# Designing a minibinder against a viral GIY-YIG domain protein

A tryptophan on one of the target's helices marks this site, with a proline-containing loop and several basic side chains nearby. The target is a GIY-YIG domain-containing protein from a viral metagenome, possibly just one domain of it, and the binder has 92 residues. All structures and binding effects here are predicted by a model, and none is an experimental finding.

Target: MEGPWYCYILRNKNPQYAHLTYNGSTNSPKRRLRQHNEEISGGARYTHGRGGGWEIYALVTGFPDHKNALSCEWRIKHTLGQPGKRPPHHCGMRGRIIGLGEVLKLDRWTKQCAMANKDMNLTLYLAHDVVGLIDVETLPANIDMFAGIPEF

Starting binder: QEQQELEQLIESYRQTFRFLLEIAKEWLSEEDYRAYRRRISEAEESLPNYTLEQLEQMPEPGEQYEDDFEELLRRGGRRGRRDRDYDDDYDQ

Predicted starting complex, target first:
């Protein structure tokens, strides 16, 4: 499957699941979101059984290949650079965005990543209600930030 | 066309598996890594046996094998980790 490659974070519109988030990577965000929402098969164990309601509220793209997207996805899940749970201030709908901002400032997401992050041209999209959680002035120059999640 | 799409999807899974093995090698004990690598190798050997439709409709292998990896690390209290610092409900 050809790119472009995306990293995304989901939140859930149903109040029962508003505390839940999930992140992944894909080259087809529209199809992947339909999978998470159980409109087609192939979703994730975590997002299954929630009756749908998932939406993308953070999206990163511009990765040159799949490996770099996988590296970024892993680091979004593991903001301290080690396996296991994220710290509490990087959890929840708002905390995931704060953690994402820290991840995007790193030089490399994983030790195995062959490319320095600064050698990529990345674009960050954030939903309007969370865009203020990342100060654009703190992001590296190679990252452009926009309010609003693009239509797919 | 469909054969090209299948080969691309298989290669995508292989890249995911290689990535997961590199992370697992860094963080798992030698014994747990060998068990994990064996599971990954079996999954990779099976990839050519799927049709495109079957593979597209499966849960992504990276997510399943990432779950397996996290479970091995969660048991990794043998590494002295404090794992009660987060709410799991927010992180999956």
């Amino acid at each position: 499957m050809e790119g472009p490659w995306y990293c995304y974070i989901l939140r859930n519109k149903n109040p029962q699941y508003a505390h839940l988030t999930y992140n992944g990577s894909t080259n087809s965000p529209k199809r992947r979101l339909r999978q998470h929402n159980e409109e087609i098969s192939g979703g994730a164990r975590y997002t299954h059984g929630r009756g749908g309601g998932w939406e993308i509220y953070a999206l990163v793209t511009g990765f040159p290949d799949h490996k770099n997207a996988l590296s970024c996805e892993w680091r979004i899940k593991h903001t301290l650079g080690q396996p296991g749970k994220r710290p509490p201030h990087h959890c929840g709908m708002r905390g995931r965005i704060i953690g994402l901002g820290e991840v995007l400032k790193l030089d490399r997401w994983t030790k195995q990543c062959a490319m320095a992050n600064k050698d990529m041209n990345l674009t960050l999209y954030l939903a309007h209600d969370v865009v203020g959680l990342i100060d654009v002035e703190t992001l590296p120059a190679n990252i452009d930030m926009f309010a609003g999640i693009p239509e797919f | 066309q469909e054969q090209q799409e299948l080969e691309q999807l298989i290669e995508s899974y292989r890249q995911t598996f290689r990535f997961l093995l590199e992370i697992a090698k860094e963080w798992l004990s030698e014994e747990d890594y060998r068990a994990y690598r064996r599971r990954i190798s079996e999954a990779e050997e099976s990839l050519p046996n799927y049709t495109l439709e079957q593979l597209e409709q499966m849960p992504e292998p990276g997510e399943q094998y990432e779950d397996d990896f996290e479970e091995l690390l969660r048991r990794g209290g043998r590494r002295g980790r404090r794992d009660r610092d987060y709410d799991d409900d927010y992180d999956q």

Every edit is made in the binder, and each mutant is built on the running best and compared with it.

## The tail and helix 1

The first mutant carries Tyr86→Ile and Gln92→Lys in the binder's tail, where neither original residue holds a steady contact. Computed binding stays about level. The replacements find no lasting partner either, which probably explains the indifference, and the starting design remains the running best.

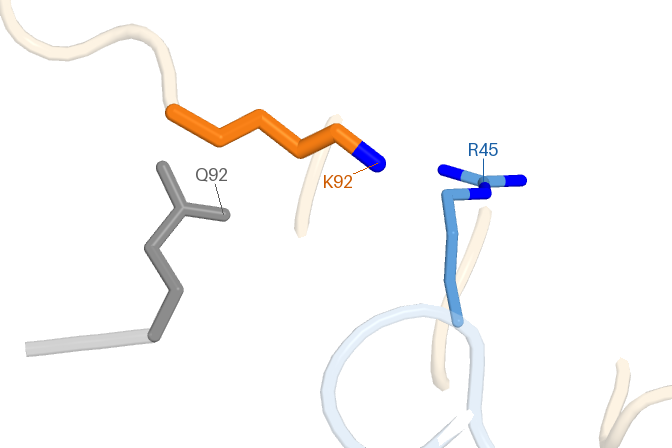
Gln92→Lys with target Arg45, the old binder laid onto the new pose; old side chains are gray, new ones orange and target residues blue. In every panel, a dashed line is a polar contact in that particular model; the text counts only contacts that most of the models share.

In helix 1, Ser12→Thr alters a residue that grazes target Trp5 and His66, while Thr16→Asp replaces one resting on Leu70. The modelled interface is essentially unchanged in quality. Thr12 packs against Trp5 and His66, and Asp16 trades the leucine for a hydrogen bond to His66. Gains and losses may cancel, and neither edit is kept.

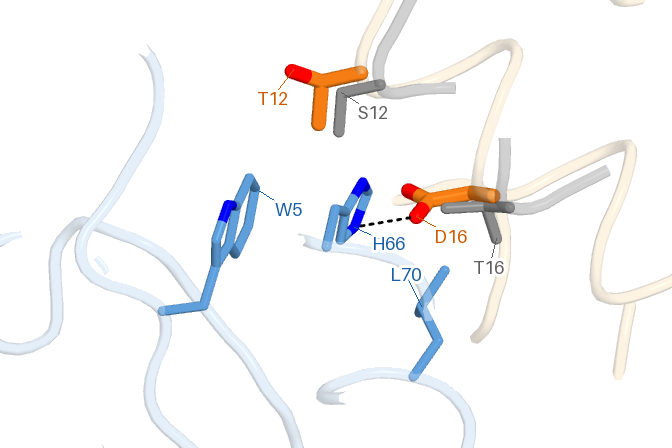
Ser12→Thr and Thr16→Asp with target Trp5, His66 and Leu70.

Farther along come Glu22→Tyr and Glu26→Ser. Binder Glu22 lies against target Gln112, and Glu26 hydrogen-bonds to that glutamine and forms a salt bridge with Lys111. This mutant is inferior by the score. Both new residues still reach Gln112, but the salt bridge disappears and the pose shifts. Losing the charge pair is a plausible cause, though the tyrosine may contribute.

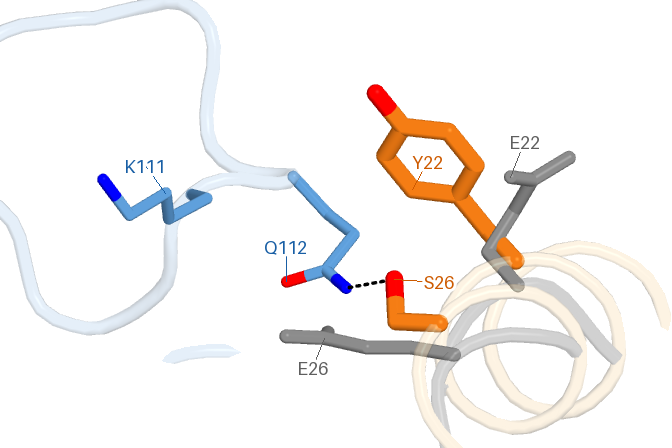
Glu22→Tyr and Glu26→Ser with target Lys111 and Gln112.

## Helices 1 and 3

Ser12→Gln, at the position skimming target Trp5 and His66, is paired with Glu56→Ser in helix 3, where the glutamate packs on Arg31 and makes a backbone hydrogen bond to Gln35. Computed binding goes up. Gln12 settles against Trp5 and His66, and neighbouring binder Gln15 also gains His66, whereas Ser56 only brushes the target. Better coverage of the two rings seems the likelier reason. Both edits enter the running best.

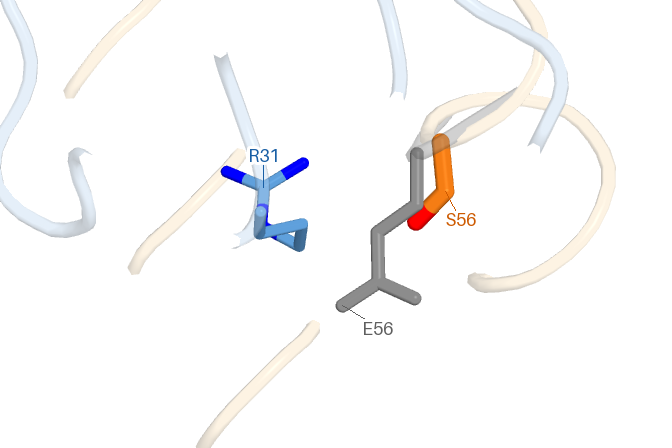
Glu56→Ser with target Arg31.

The next mutant combines Gln12→Ser, undoing that edit beside Trp5 and His66, with Trp27→Tyr, whose original ring lies on target Gln82 and Pro83. The modelled interface deteriorates. Tyr27 retains both partners and adds a hydrogen bond to the Gly81 backbone, but Ser12 again hardly reaches the target. Reduced packing at position 12, the smaller ring at 27, or both could be responsible.

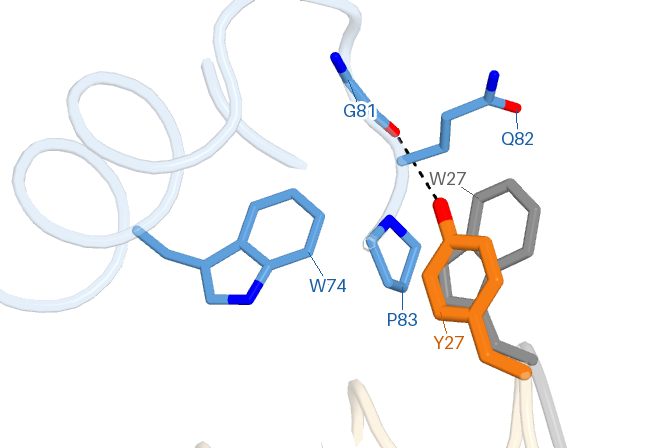
Trp27→Tyr with target Trp74, Gly81, Gln82 and Pro83.

## The surface around target Trp74 and Pro83

Gln15→Glu changes a residue that packs and hydrogen-bonds with target His66. Alongside it, Phe19→Met replaces a ring touching Leu70, Ser71, Trp74 and Thr110. Computed binding drops sharply. Glu15 preserves the histidine contacts, while Met19 reaches only Leu70 and Trp74. A flexible chain probably fills this surface less well than a flat ring, although the new negative charge near target Glu2 may also hurt.

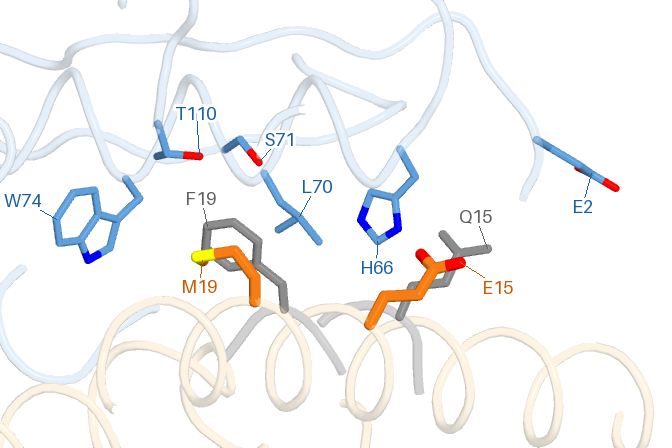
Phe19→Met and Gln15→Glu with target Glu2, His66, Leu70, Ser71, Trp74 and Thr110.

Ile23→Ser removes a branched side chain from target Trp74 and Thr110. It comes with Glu63→Tyr in helix 4, where the glutamate touches Ala44 and Arg45 and hydrogen-bonds to the backbone of Arg45 and Tyr46. By the score, the result is far inferior. Ser23 has no stable partner, and Tyr63 packs on target Tyr22 instead. Both lost hydrophobic cover and lost hydrogen bonds are likely costs.

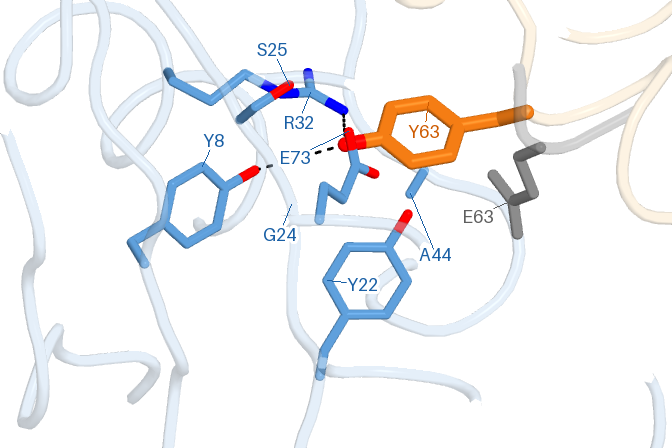
Glu63→Tyr with target residues including Tyr22, Arg32, Ala44 and Glu73.

Trp27→Met and Phe69→Met replace two binder rings that share target Pro83, with Trp27 also touching Gln82. The modelled interface deteriorates greatly. Met27 reaches Trp74 and Pro83, but Met69 loses steady contact. Aromatic faces stack well on proline, so removing both probably weakens this patch.

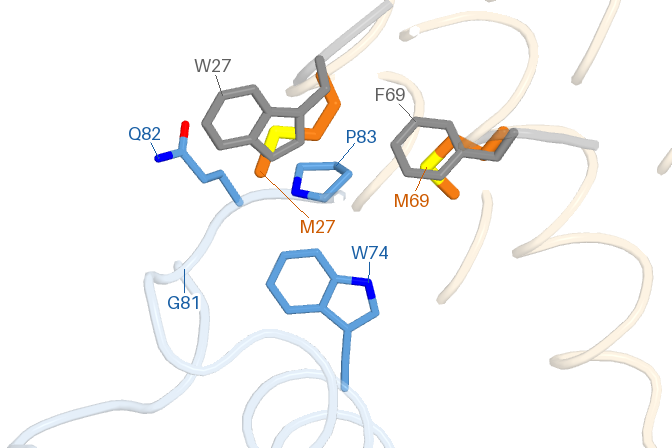
Trp27→Met and Phe69→Met with target Trp74, Gly81, Gln82 and Pro83.

## The His66 and His78 patches

Gln12→His revisits the residue on target Trp5 and His66, and Asp91→Lys changes a tail residue that just brushes His19. Computed binding goes down. His12 keeps Trp5 and hydrogen-bonds to Glu2 but leaves His66, while Lys91 holds no partner. The lost histidine contact may matter, as may placing a positive charge near a basic surface.

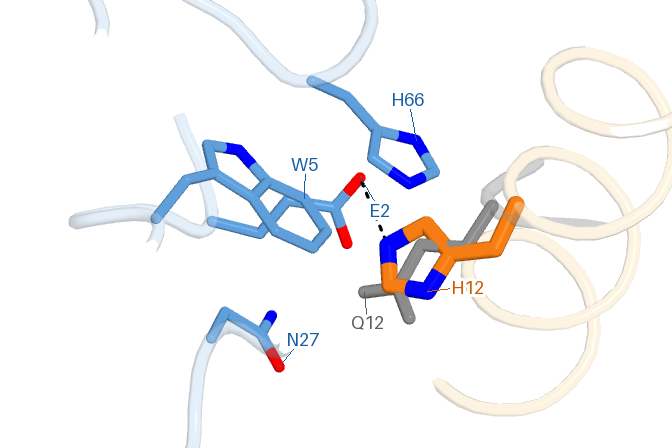
Gln12→His with target Glu2, Trp5, Asn27 and His66.

Gln15→Arg lengthens the other binder residue on His66. Its companion, Glu70→Tyr in helix 4, replaces a glutamate hydrogen-bonded to target His78 and the Gly84 backbone. This mutant is superior by the score and becomes the running best. Arg15 keeps His66 and adds a salt bridge to Glu2. Tyr70 keeps the His78 hydrogen bond and packs on His78 and Pro83. Either could help, since each adds an interaction while retaining its histidine.

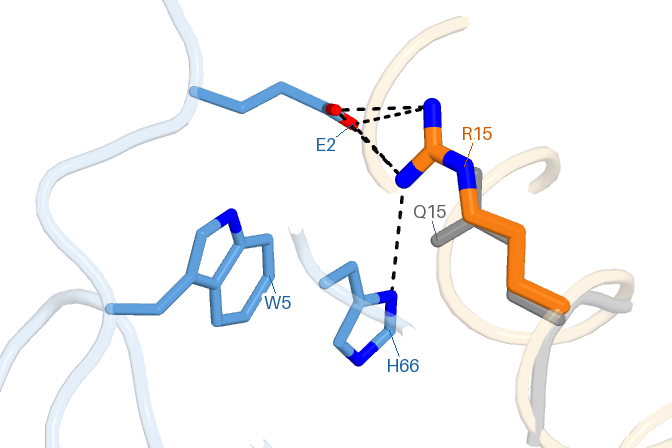
Gln15→Arg with target Glu2, Trp5 and His66.

Ser56→Glu and Tyr70→Glu restore two starting residues, replacing a serine with a backbone hydrogen bond to target Arg31 and the tyrosine on His78 and Pro83. Computed binding holds roughly steady, so the running best stands. Glu56 regains its Arg31 packing and Gln35 bond, and Glu70 its hydrogen bond to the backbone of target Gly84. Unless these reversals offset each other, the earlier gains probably owe more to Gln12 and Arg15.

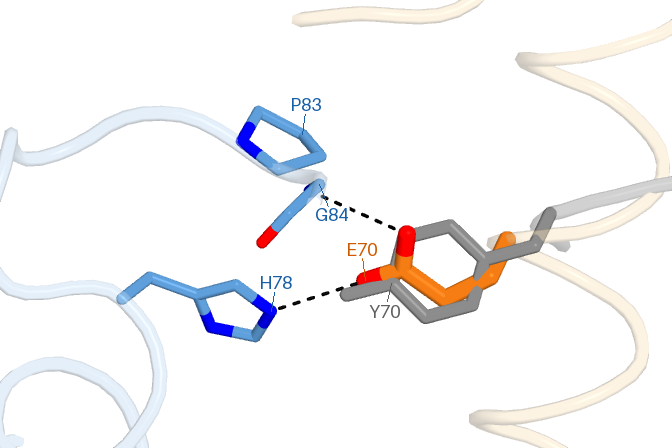
Tyr70→Glu with target His78, Pro83 and Gly84.

## The middle of helix 1

Phe19→Thr shrinks the ring spanning target Leu70, Ser71, Trp74 and Thr110. Glu22→Ala removes a side chain that now pairs with Lys67 and lies on Gln112. The modelled interface deteriorates drastically, and the binder can no longer be placed with confidence. New contacts therefore cannot be read, but the result fits an anchoring role for Phe19, possibly shared with Glu22.

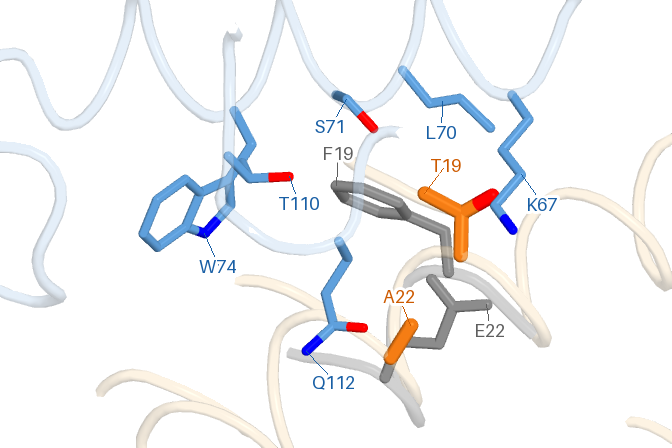
Phe19→Thr and Glu22→Ala with target Lys67, Leu70, Ser71, Trp74, Thr110 and Gln112.

Ile23→Met changes the residue against target Trp74, while Glu26→Gln neutralizes the partner of Lys111 and Gln112. Computed binding falls steeply. Met23 touches Trp74, Thr110 and Gln112, and Gln26 keeps the Gln112 hydrogen bond but merely packs on the lysine. As with Ser26, the missing salt bridge is a suspect. Methionine may also fit less well despite its wider reach, and binder Phe69 loses Pro83.

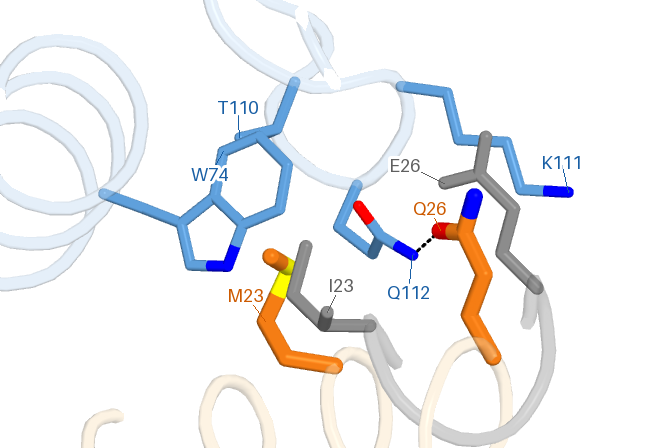
Ile23→Met and Glu26→Gln with target Trp74, Thr110, Lys111 and Gln112.

## Target loops and the binder's tail

Gln57→Ser shortens a helix 3 residue that touches target Ser41 and shares a backbone hydrogen bond with Gly42. Leu73→Trp enlarges a helix 4 residue on Pro83. The modelled interface improves, and both edits join the running best. Ser57 keeps the backbone bond, which needs no particular side chain, and Trp73 covers Pro83 and Gly84. The broad ring plausibly suits this loop, though its effect is not isolated.

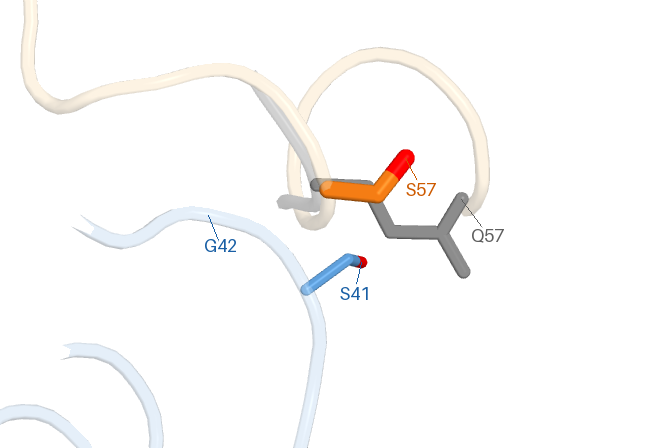
Gln57→Ser with target Ser41 and Gly42.

In the tail, Asp89→Ser replaces a residue grazing target Lys85, and Tyr90→Arg one in faint contact with His19, Leu20, Thr21 and Tyr46. The mutant is comparable by the score and is not carried forward. Ser89 has no steady partner and Arg90 rests on target Cys91, suggesting that one marginal contact simply replaces others.

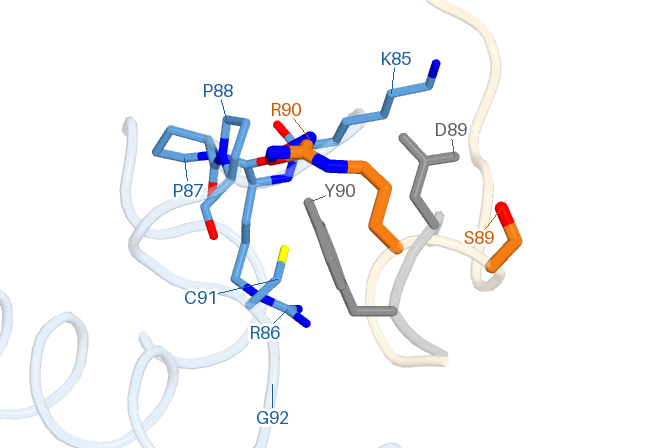
Tyr90→Arg and Asp89→Ser with target Lys85, Arg86, Pro87, Pro88, Cys91 and Gly92.

## What this target wants from a binder

The best design overall carries Ser12→Gln, Gln15→Arg, Glu56→Ser, Gln57→Ser, Glu70→Tyr and Leu73→Trp. It is far superior to the start by the score, and its interface is predicted with confidence.

Final binder: QEQQELEQLIEQYRRTFRFLLEIAKEWLSEEDYRAYRRRISEAEESLPNYTLEQLSSMPEPGEQYEDDFYELWRRGGRRGRRDRDYDDDYDQ

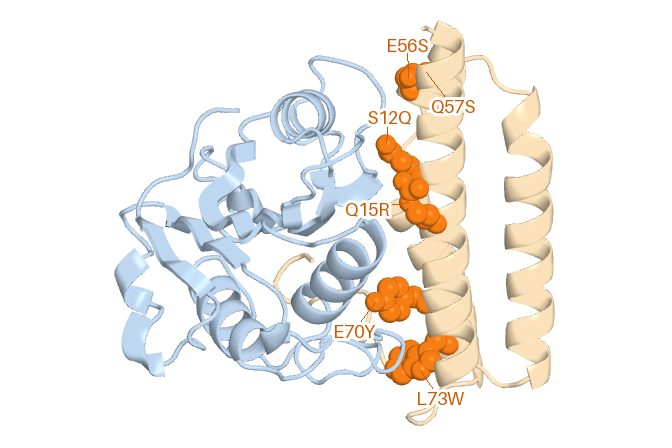
The final complex, with the target pale blue, the binder pale orange and side chains that differ from the start as orange spheres.

Because the edits come in pairs, individual preferences remain inferences. The predictions favor a hydrophobic centre, with binder Phe19 and Ile23 on target Trp74, and aromatic rings at binder positions 27, 69 and 73 around Pro83. Around that centre they favor long polar side chains: binder Gln12 and Arg15 at target Glu2, Trp5 and His66, Glu22 at Lys67, and Glu26 at Lys111. Binder Glu63 also appears worth keeping for its hydrogen bonding, while positions 56 and 70 and the tail positions 86, 89, 90 and 92 seem more tolerant.

The predictions argue against shrinking the central hydrophobic residues, replacing them or the rings at 27 and 69 with methionine, and removing the negative charges at binder positions 22 and 26.